# Mutating a nanobody against a cupin barrel protein

The target was a Cupin 2 conserved barrel domain-containing protein from Burkholderiales, possibly represented here by a single domain.

Target sequence: MGLLPCAPHGLANRLAFLPLRSLLMNLRHPSPLAGAYALDAAEPMAVAPVSTLQVGRCWFGQGTRSPPEGFRTSAAHEIAYVLRGRLLVQTESGSFEAVAGDTLTTSPAEPHSSTALEDSEVFFVLLDPK

Starting nanobody: QVQLVESGGGPVEAGGSLRLSCAASGRTGDSLVMAWFRQAPGKEREFLSVLYWRVGATSIADSVKGRFTMSRDPAKITVYLQMNGLKPEDTAVYYCAARHLSRRYLVDDPSEYSDWGQGTQVTVSS

Modelled complex:
């Protein structure tokens, strides 16, 4: 799932600038939606068989870093949606800012950290493998 | 508008260390974001590091992680780039850049930064 054929041409998509790397964490900025019905969906990603699914919401006060030191790795796939605020996300592949409306996905084992640049709130889903 | 003045460049032997400084003045404040880039001859500008003034958070490019560290002096509105284990391939003009927090998605893109210093030359001899 590292190289997606749907990467937009001509858009400033960070993923489009990493030609030789399989991307483990993916930031998706939403397209504007208009009309009576519209759909903005990412490409499907392959996941290992799932044993559990956890849904939640997390508040990050300005300056909060998660984890407090180092980087987090996990066996779970994580999907996160930024409800509000701004986070500096640091991964092995680079750093980027995630803002309200952005979707983040990670593959298992990718080291990452997040620092709230403003008070922030995130909805998340964790998919733990069997 | 933010004025930026770099200093601390110069010649250094391979394996050596340098600390670059960048003093900021003008429209500063909590929303200030400062970054270091470099440009080797014939190459595009390369992102090295960023510091977010509001919270003190930093990020460093993989290419220099473990050797370069970014820090600040809040009293002087100054950031530093500590460069250790210097190699000939680190020879470049080093630039300080600044912007304010906005709806940006690319931390390492030079076009996201509105203010630039004049640059300071670092030359690493073998």
């Amino acid at each position: 799932m590292g190289l997606l054929p749907c990467a937009p041409h001509g858009l400033a998509n960070r993923l489009a600038f990493l030609p030789l790397r399989s991307l483990l964490m993916n930031l998706r900025h939403p397209s504007p939606l208009a009309g009576a019905y519209a759909l903005d969906a990412a490409e499907p990603m392959a996941v290992a068989p799932v044993s559990t699914l956890q849904v939640g919401r997390c508040w990050f006060g300005q300056g909060t870093r998660s984890p407090p030191e180092g980087f987090r790795t996990s066996a779970a796939h994580e999907i996160a949606y930024v409800l509000r605020g701004r986070l500096l996300v640091q991964t092995e592949s680079g750093s980027f800012e995630a803002v309200a409306g952005d979707t983040l996905t990670t593959s298992p084992a990718e080291p990452h950290s997040s620092t709230a640049l403003e008070d922030s709130e995130v909805f998340f889903v964790l998919l733990d493998p069997k | 508008q933010v004025q930026l003045v770099e200093s601390g460049g110069g010649p250094v032997e391979a394996g050596g260390s340098l600390r670059l400084s960048c003093a900021a003045s003008g429209r500063t404040g909590d929303s200030l974001v400062m970054a270091w880039f470099r440009q080797a001859p014939g190459k595009e500008r390369e992102f090295l590091s960023v510091l977010y003034w509001r919270v003190g958070a930093t990020s460093i490019a993989d290419s220099v992680k473990g050797r370069f560290t970014m820090s600040r002096d809040p009293a002087k509105i100054t950031v530093y780039l500590q460069m250790n284990g210097l190699k000939p391939e680190d020879t470049a003009v080093y630039y300080c850049a600044a912007r304010h927090l906005s709806r940006r998605y690319l931390v390492d893109d030079p076009s996201e930064y509105s203010d630039w210093g004049q640059g300071t030359q670092v030359t690493v001899s073998s």

The site lay across several strands of the target and their neighbouring loops. It mixed hydrophobic residues (Leu88, Phe96, Val99, Leu117) with polar ones (His29, Gln62, Gln90, Ser95) and charged ones (Arg86, Glu97, Asp102, Glu118). The nanobody approached it with two binding loops, CDR2 and CDR3. Numbering runs sequentially along each chain and follows no antibody scheme.

All structures and binding effects described here were computed, and none has been checked by experiment. Each round mutated the working design, meaning the best nanobody up to that point.

Round 1. Tyr105Arg replaced a CDR3 tyrosine that hydrogen-bonded to the target's His29 and rested against both His29 and Val99. Computed binding went up, and the mutation entered the working design. Arg105 formed a salt bridge with target Asp102 and a backbone-to-backbone hydrogen bond with Glu97. A long, positive side chain probably suited this spot because it could pair with a carboxylate that the tyrosine had left unused.

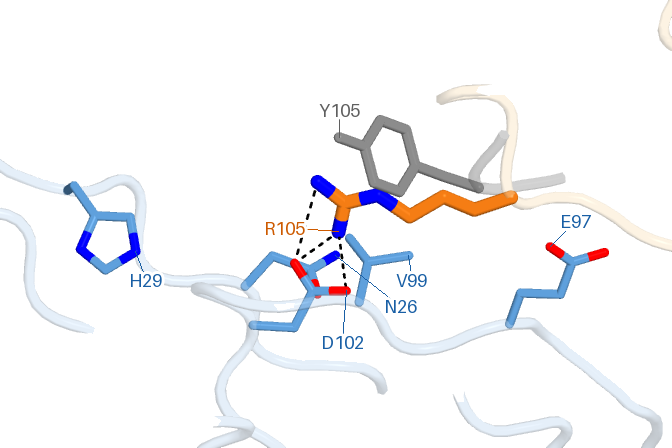
Tyr105Arg near target His29, Glu97, Val99 and Asp102, with the old side chain gray, the new one orange and target residues blue. These views use one predicted model apiece and draw its polar contacts as dashes; only those that persist from model to model count as bonds in the text.

Round 2. Arg54Tyr changed a CDR2 arginine that lay against the target's Gln62 and formed a salt bridge with Glu118. The variant was inferior by the score and was set aside. Tyr54 kept the Gln62 contact but had no charge to offer Glu118, the likely cost. Elsewhere, binder Arg105 gained contacts with target His29 and Val99, while binder Asp108 lost a salt bridge to target Arg21.

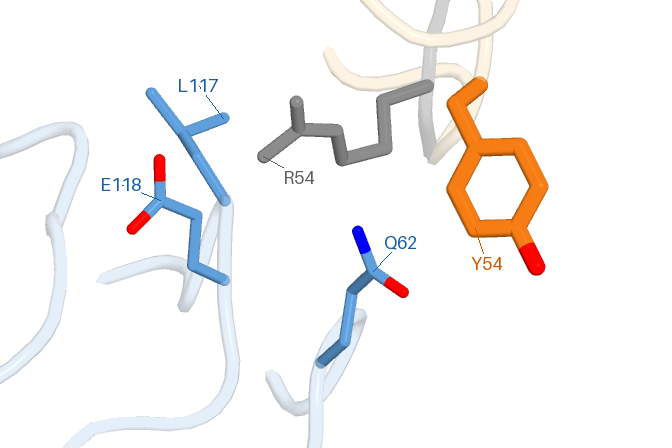
Arg54Tyr beside target Gln62, Leu117 and Glu118.

Round 3. Ser102Gly + Leu106Ser altered two CDR3 residues: Ser102 hydrogen-bonded through its backbone to the target's Arg86, and Leu106 only grazed Arg21. The modelled interaction got stronger, and both mutations were carried forward. Gly102 kept the backbone bond, while Ser106 made no lasting contact. Binder Arg105 added contacts with target His29 and Val99, and binder Ala57 met target Thr115, although the Asp108 bridge to target Arg21 was lost. Smaller residues may have let the loop settle better, but neither mutation could be credited alone.

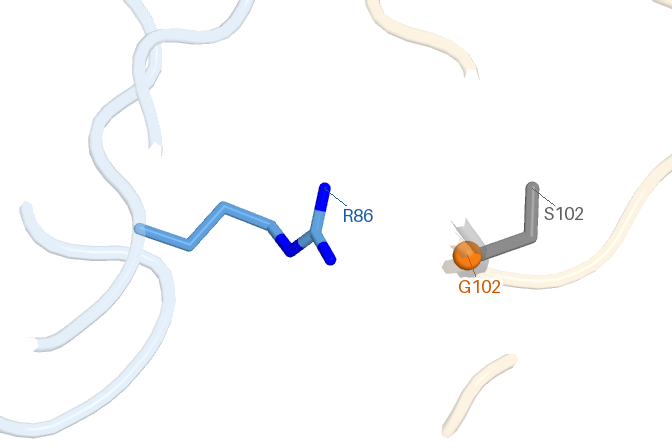
Ser102Gly with target Arg86.

Round 4. Arg105Tyr + Val107His restored the original tyrosine and changed a nearby CDR3 valine. Arg105 had engaged the target's His29, Glu97, Val99 and Asp102, and Val107 had sat against Ser95 and Phe96. Computed binding went down sharply, so the pair was dropped. Tyr105 merely brushed Glu97. His107 kept the valine's partners and added hydrogen bonds to Ser95, but CDR2 lost contacts with target Gln90, Thr115 and Leu117. Losing the salt bridge and fitting in a larger, polar ring could both have contributed.

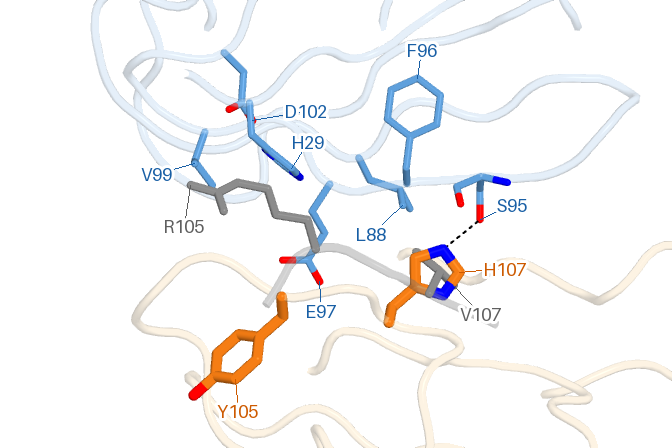
Arg105Tyr + Val107His with target His29, Ser95, Phe96, Glu97, Val99 and Asp102.

Round 5. Leu101Arg + Arg104His replaced two CDR3 residues that lightly touched the target's Arg86 and Glu97, with Leu101 also skimming Leu117. The variant was far inferior by the score and was not kept. Arg101 reached target Glu118 for a salt bridge but also pressed against Arg86, bringing like charges together. His104 stayed marginal, and binder Arg54 traded its hydrogen bond to the target's Leu117 backbone for one to Gln62. Repulsion was a plausible cause, though the two mutations were not separated.

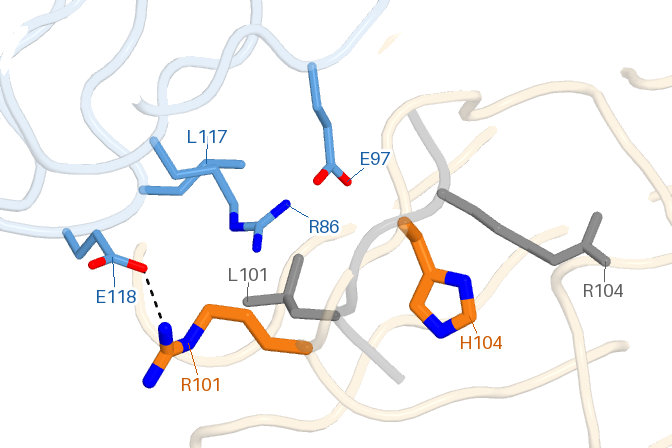
Leu101Arg + Arg104His near target Arg86, Glu97, Leu117 and Glu118.

Round 6. Arg103Gly removed a CDR3 side chain that made only glancing contact with the target's Arg86. It was predicted to strengthen binding and joined the working design. The backbone hydrogen bond to Arg86 passed from binder Gly102 to Gly103, and the neighbouring Arg104 came to lie against target His29, Pro30 and Val99. CDR2 gave up packing against target Thr115 and Gln90. Glycine probably helped both by removing a positive charge near Arg86 and by allowing the loop a new conformation.

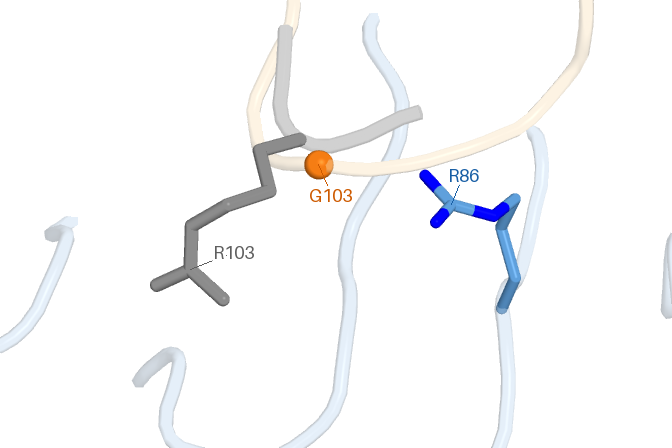
Arg103Gly next to target Arg86.

Round 7. Leu101Pro put proline in place of the CDR3 leucine that skimmed the target's Arg86, Glu97 and Leu117. The modelled interaction got much weaker, and leucine stayed. Pro101 only grazed Arg86, whose hydrogen bond moved back from binder Gly103 to Gly102. Binder Arg104 lost target His29, and Arg54 lost its bond to the target's Leu117 backbone; gains by binder Val55 and Arg105 did not compensate. Proline's constrained backbone may have partly undone the loop arrangement of round 6.

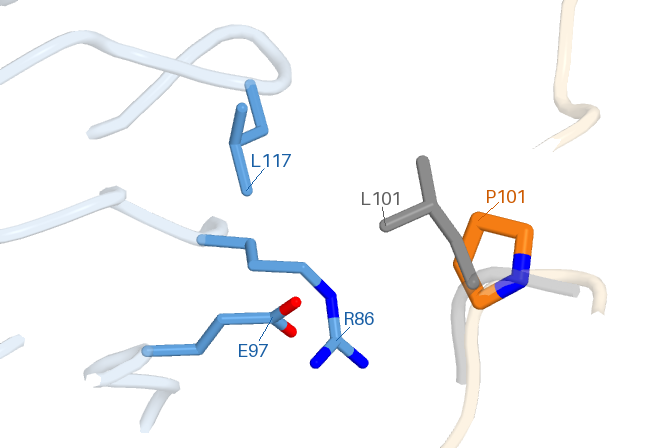
Leu101Pro with target Arg86, Glu97 and Leu117.

Round 8. Tyr52Met exchanged a CDR2 tyrosine that nestled against the target's Leu88, Glu97 and Leu117 and hydrogen-bonded to Glu97. Computed binding fell steeply, and the mutation was discarded. The variant could not be placed reliably on the target, so its contacts could not be read. Methionine is hydrophobic but has neither a flat ring nor a hydroxyl, and it presumably could not anchor the loop in the same way.

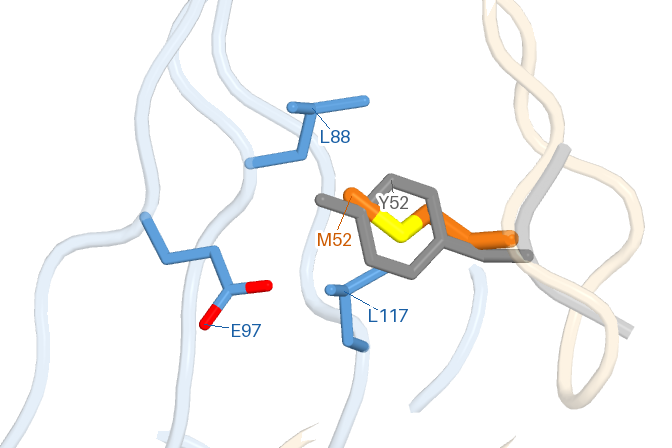
Tyr52Met among target Leu88, Glu97 and Leu117.

Round 9. Leu101Lys placed a flexible, positive side chain where leucine loosely met the target's Arg86, Glu97 and Leu117. This was predicted to weaken binding greatly, and the working design stood. Lys101 formed a salt bridge with target Glu118, and binder Val55 gained contact with Gln62. However, binder Arg54 lost its bond to the target's Leu117 backbone, and Arg104 lost its contacts with target Pro30 and Ala100. The new charge pair apparently came at the expense of the fit of both loops.

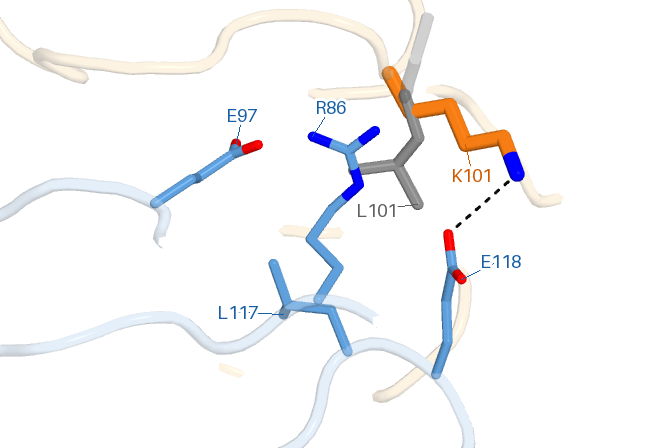
Leu101Lys near target Arg86, Glu97, Leu117 and Glu118.

Round 10. Leu101Ala trimmed the same leucine, with its faint contacts to target Arg86, Glu97 and Leu117, to a methyl group. The result was far inferior by the score and was rejected. Ala101 had no persistent contact with the target. Binder Val55 again gained target Gln62, and Arg54 again lost its bond to target Leu117. These small changes hardly explained so large an effect. Since charged, rigid and small replacements had all fared badly, leucine's hydrophobic bulk may have supported the shape of the binding loops.

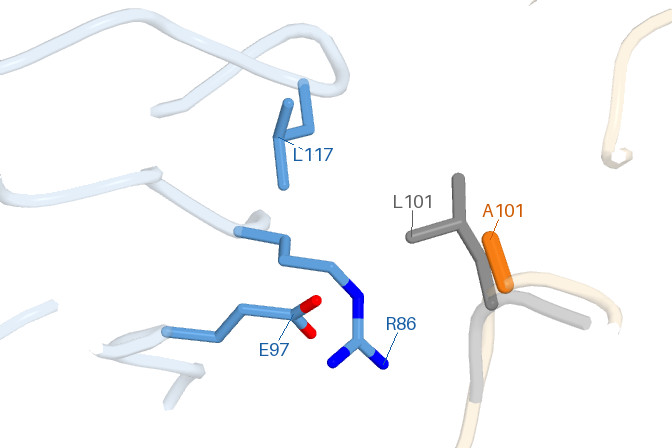
Leu101Ala beside target Arg86, Glu97 and Leu117.

Round 11. Tyr52Asn substituted a short amide for the ring that contacted the target's Leu88 and Leu117 and hydrogen-bonded to Glu97. The modelled interaction became far weaker, so tyrosine was retained. As with methionine, no trustworthy binding orientation emerged. Asparagine can form hydrogen bonds, but it was probably too short to stand in for tyrosine at Glu97 and too polar to cover the leucines.

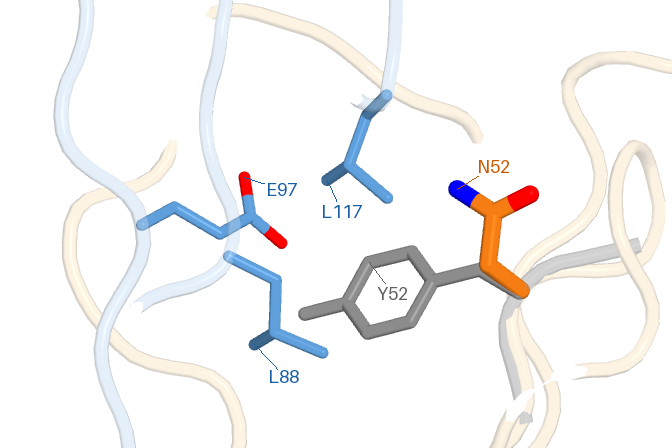
Tyr52Asn, laid onto the earlier design's pose, with target Leu88, Glu97 and Leu117.

Round 12. Arg104Leu changed a CDR3 arginine that by now lay along the target's His29, Pro30 and Val99, hydrogen-bonded to the Ala100 backbone and formed a salt bridge with Asp102. Computed binding dropped a long way, and the mutation was not adopted. Leu104 kept none of these contacts and only brushed target Arg86 and Glu97. The patch seemed to need both parts of arginine, the long stem for packing and the charged tip for polar partners.

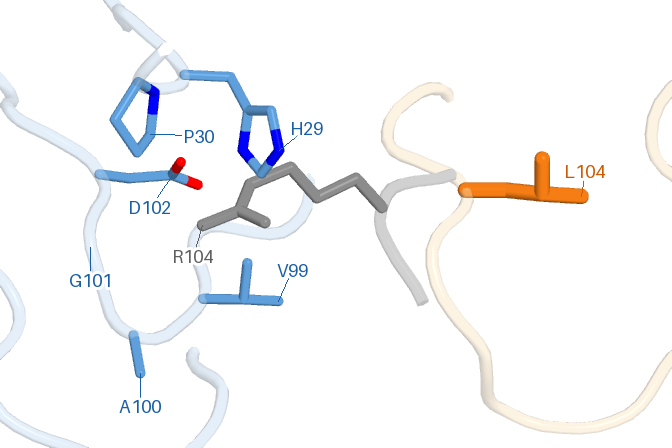
Arg104Leu with target His29, Pro30, Val99, Ala100 and Asp102.

Round 13. Ser59Arg enlarged a CDR2 serine that hydrogen-bonded to the target's Ser95. It was predicted to weaken binding substantially and was left behind. Arg59 leaned on target Leu88 and Gln90 and hydrogen-bonded to Gln90, but it lost Ser95 and came close to the target's Arg65. The missing bond, extra bulk and neighbouring positive charge probably outweighed the added packing.

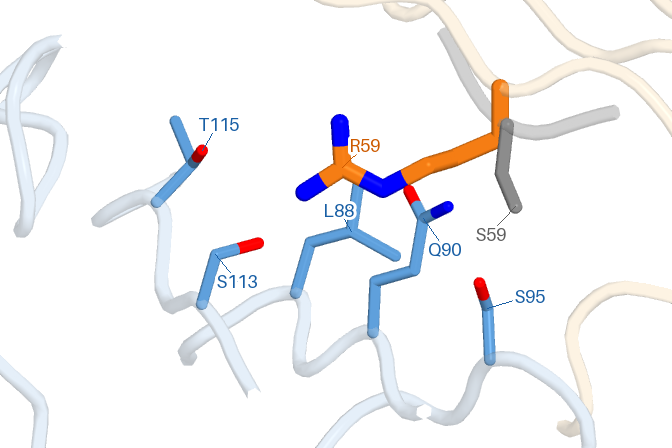
Ser59Arg near target Leu88, Gln90 and Ser95.

Round 14. Tyr52Phe + Arg54Gly removed the hydroxyl that bonded to the target's Glu97, along with the arginine that engaged Gln62, the Leu117 backbone and Glu118. The modelled interaction got weaker, and neither mutation was kept. Phe52 still sat against Leu88, Glu97 and Leu117, whereas Gly54 made no stable contact. Binder Val55 and Val107 picked up target Gln62 and Glu97, respectively. Either mutation could have caused the decline. Still, the pose survived with phenylalanine, unlike with methionine or asparagine, suggesting that the aromatic ring did much of the anchoring.

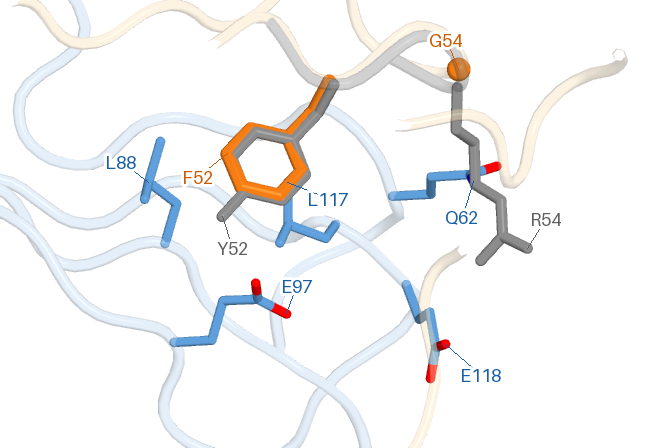
Tyr52Phe + Arg54Gly with target Gln62, Leu88, Glu97, Leu117 and Glu118.

Round 15. Ser59Leu swapped the serine bonded to the target's Ser95 for a hydrophobic residue. The variant was inferior by the score, and serine remained. Leu59 rested on target Leu88 and Gln90, while binder Val55 gained target Gln62 and binder Arg105 recovered its backbone bond with target Glu97. Despite these additions, nonpolar packing appeared to be a poor substitute for the small hydroxyl and its hydrogen bond.

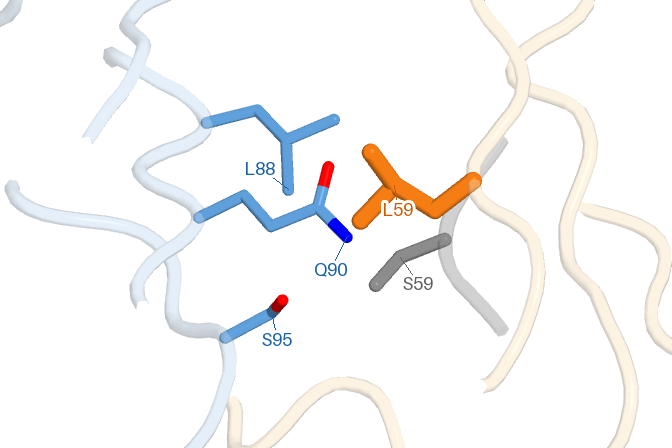
Ser59Leu beside target Leu88, Gln90 and Ser95.

Round 16. Ser59Glu introduced a negative charge at the same CDR2 position, where serine bonded to target Ser95. Computed binding went down, leaving the working design unchanged. Glu59 touched Ser95 but hydrogen-bonded to the target's Gln90 instead. Positive, hydrophobic and negative replacements had all been larger than serine and had all lost its bond, which pointed to size and hydrogen-bond geometry as the shared problem.

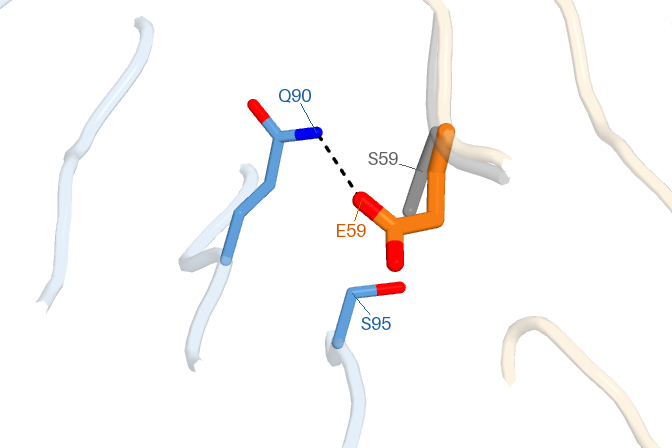
Ser59Glu with target Gln90 and Ser95.

Round 17. Val55His + Arg104Ser altered both loops. Val55 in CDR2 had fitted against the target's Gly63 and Leu117, and Arg104 in CDR3 had engaged His29, Pro30, Val99, Ala100 and Asp102. The pair was far inferior by the score and was discarded. No dependable model of the complex emerged. Given round 12, losing Arg104 might have been enough, and histidine may also have crowded the valine's place, but their shares were unknown.

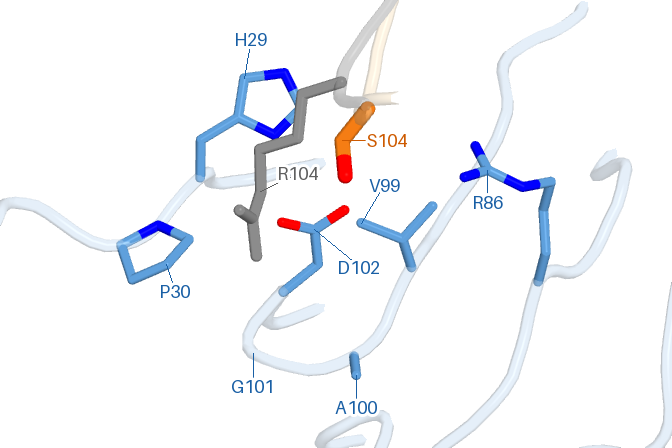
Arg104Ser, laid onto the earlier design's pose, with target His29, Pro30, Val99, Ala100 and Asp102.

Round 18. Val107Gln put a longer, polar side chain where the CDR3 valine lay against the target's Ser95 and Phe96. The modelled interaction got much weaker, and valine was kept. Gln107 hydrogen-bonded to Ser95 but lost the packing against both residues. A compact hydrophobic group seemed to suit this strand better than a hydrogen-bonding one, consistent with the histidine-containing pair in round 4.

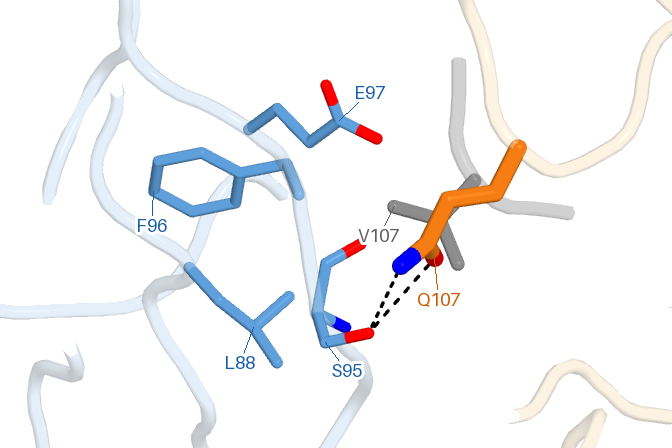
Val107Gln near target Leu88, Ser95, Phe96 and Glu97.

The best design overall was the one reached in round 6, carrying Ser102Gly + Arg103Gly + Tyr105Arg + Leu106Ser, all in CDR3. It was far superior to the starting nanobody by the score, although its interface was predicted with only moderate confidence.

Final nanobody: QVQLVESGGGPVEAGGSLRLSCAASGRTGDSLVMAWFRQAPGKEREFLSVLYWRVGATSIADSVKGRFTMSRDPAKITVYLQMNGLKPEDTAVYYCAARHLGGRRSVDDPSEYSDWGQGTQVTVSS

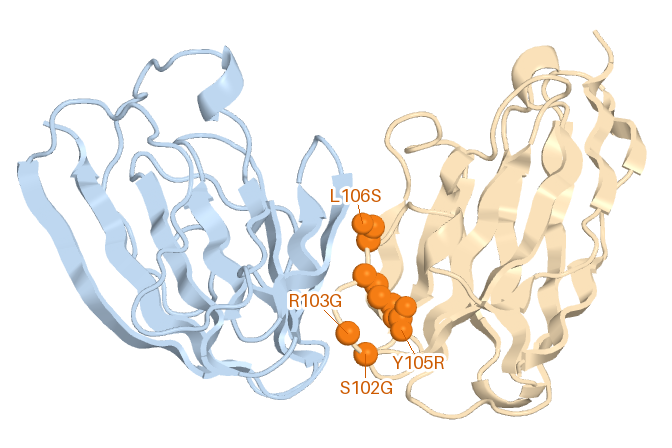
The whole final complex, with the target pale blue, the binder pale orange and side chains that differ from the start as orange spheres.

In CDR2, the predictions favored an aromatic residue at position 52 against the target's Leu88 and Leu117, with tyrosine also bonding to Glu97. They favored arginine at 54, reaching target Glu118 and the Leu117 backbone, and a small serine at 59 for target Ser95. Binder Val55 covered target Gly63 and Leu117, though it was never mutated alone.

In CDR3, they favored glycine at 103, offering its backbone to target Arg86, arginine at 104, spanning the target's His29, Pro30, Val99, Ala100 and Asp102, and a compact valine at 107 against target Ser95 and Phe96. Leucine was preferred at 101 despite its sparse contacts. Binder Arg99 formed a salt bridge with target Glu97 but was never varied. Arg105 helped when introduced, although Arg104 later held the Asp102 bridge, and Gly102 and Ser106 were supported only as a pair.

The predictions argued against losing the ring at binder position 52 or the arginines at 54 and 104, enlarging 59, replacing Leu101 or making 107 polar. Positive charge close to the target's Arg86 or Arg65 also looked best avoided. On this surface, a new salt bridge or hydrogen bond often failed to make up for the contacts it displaced.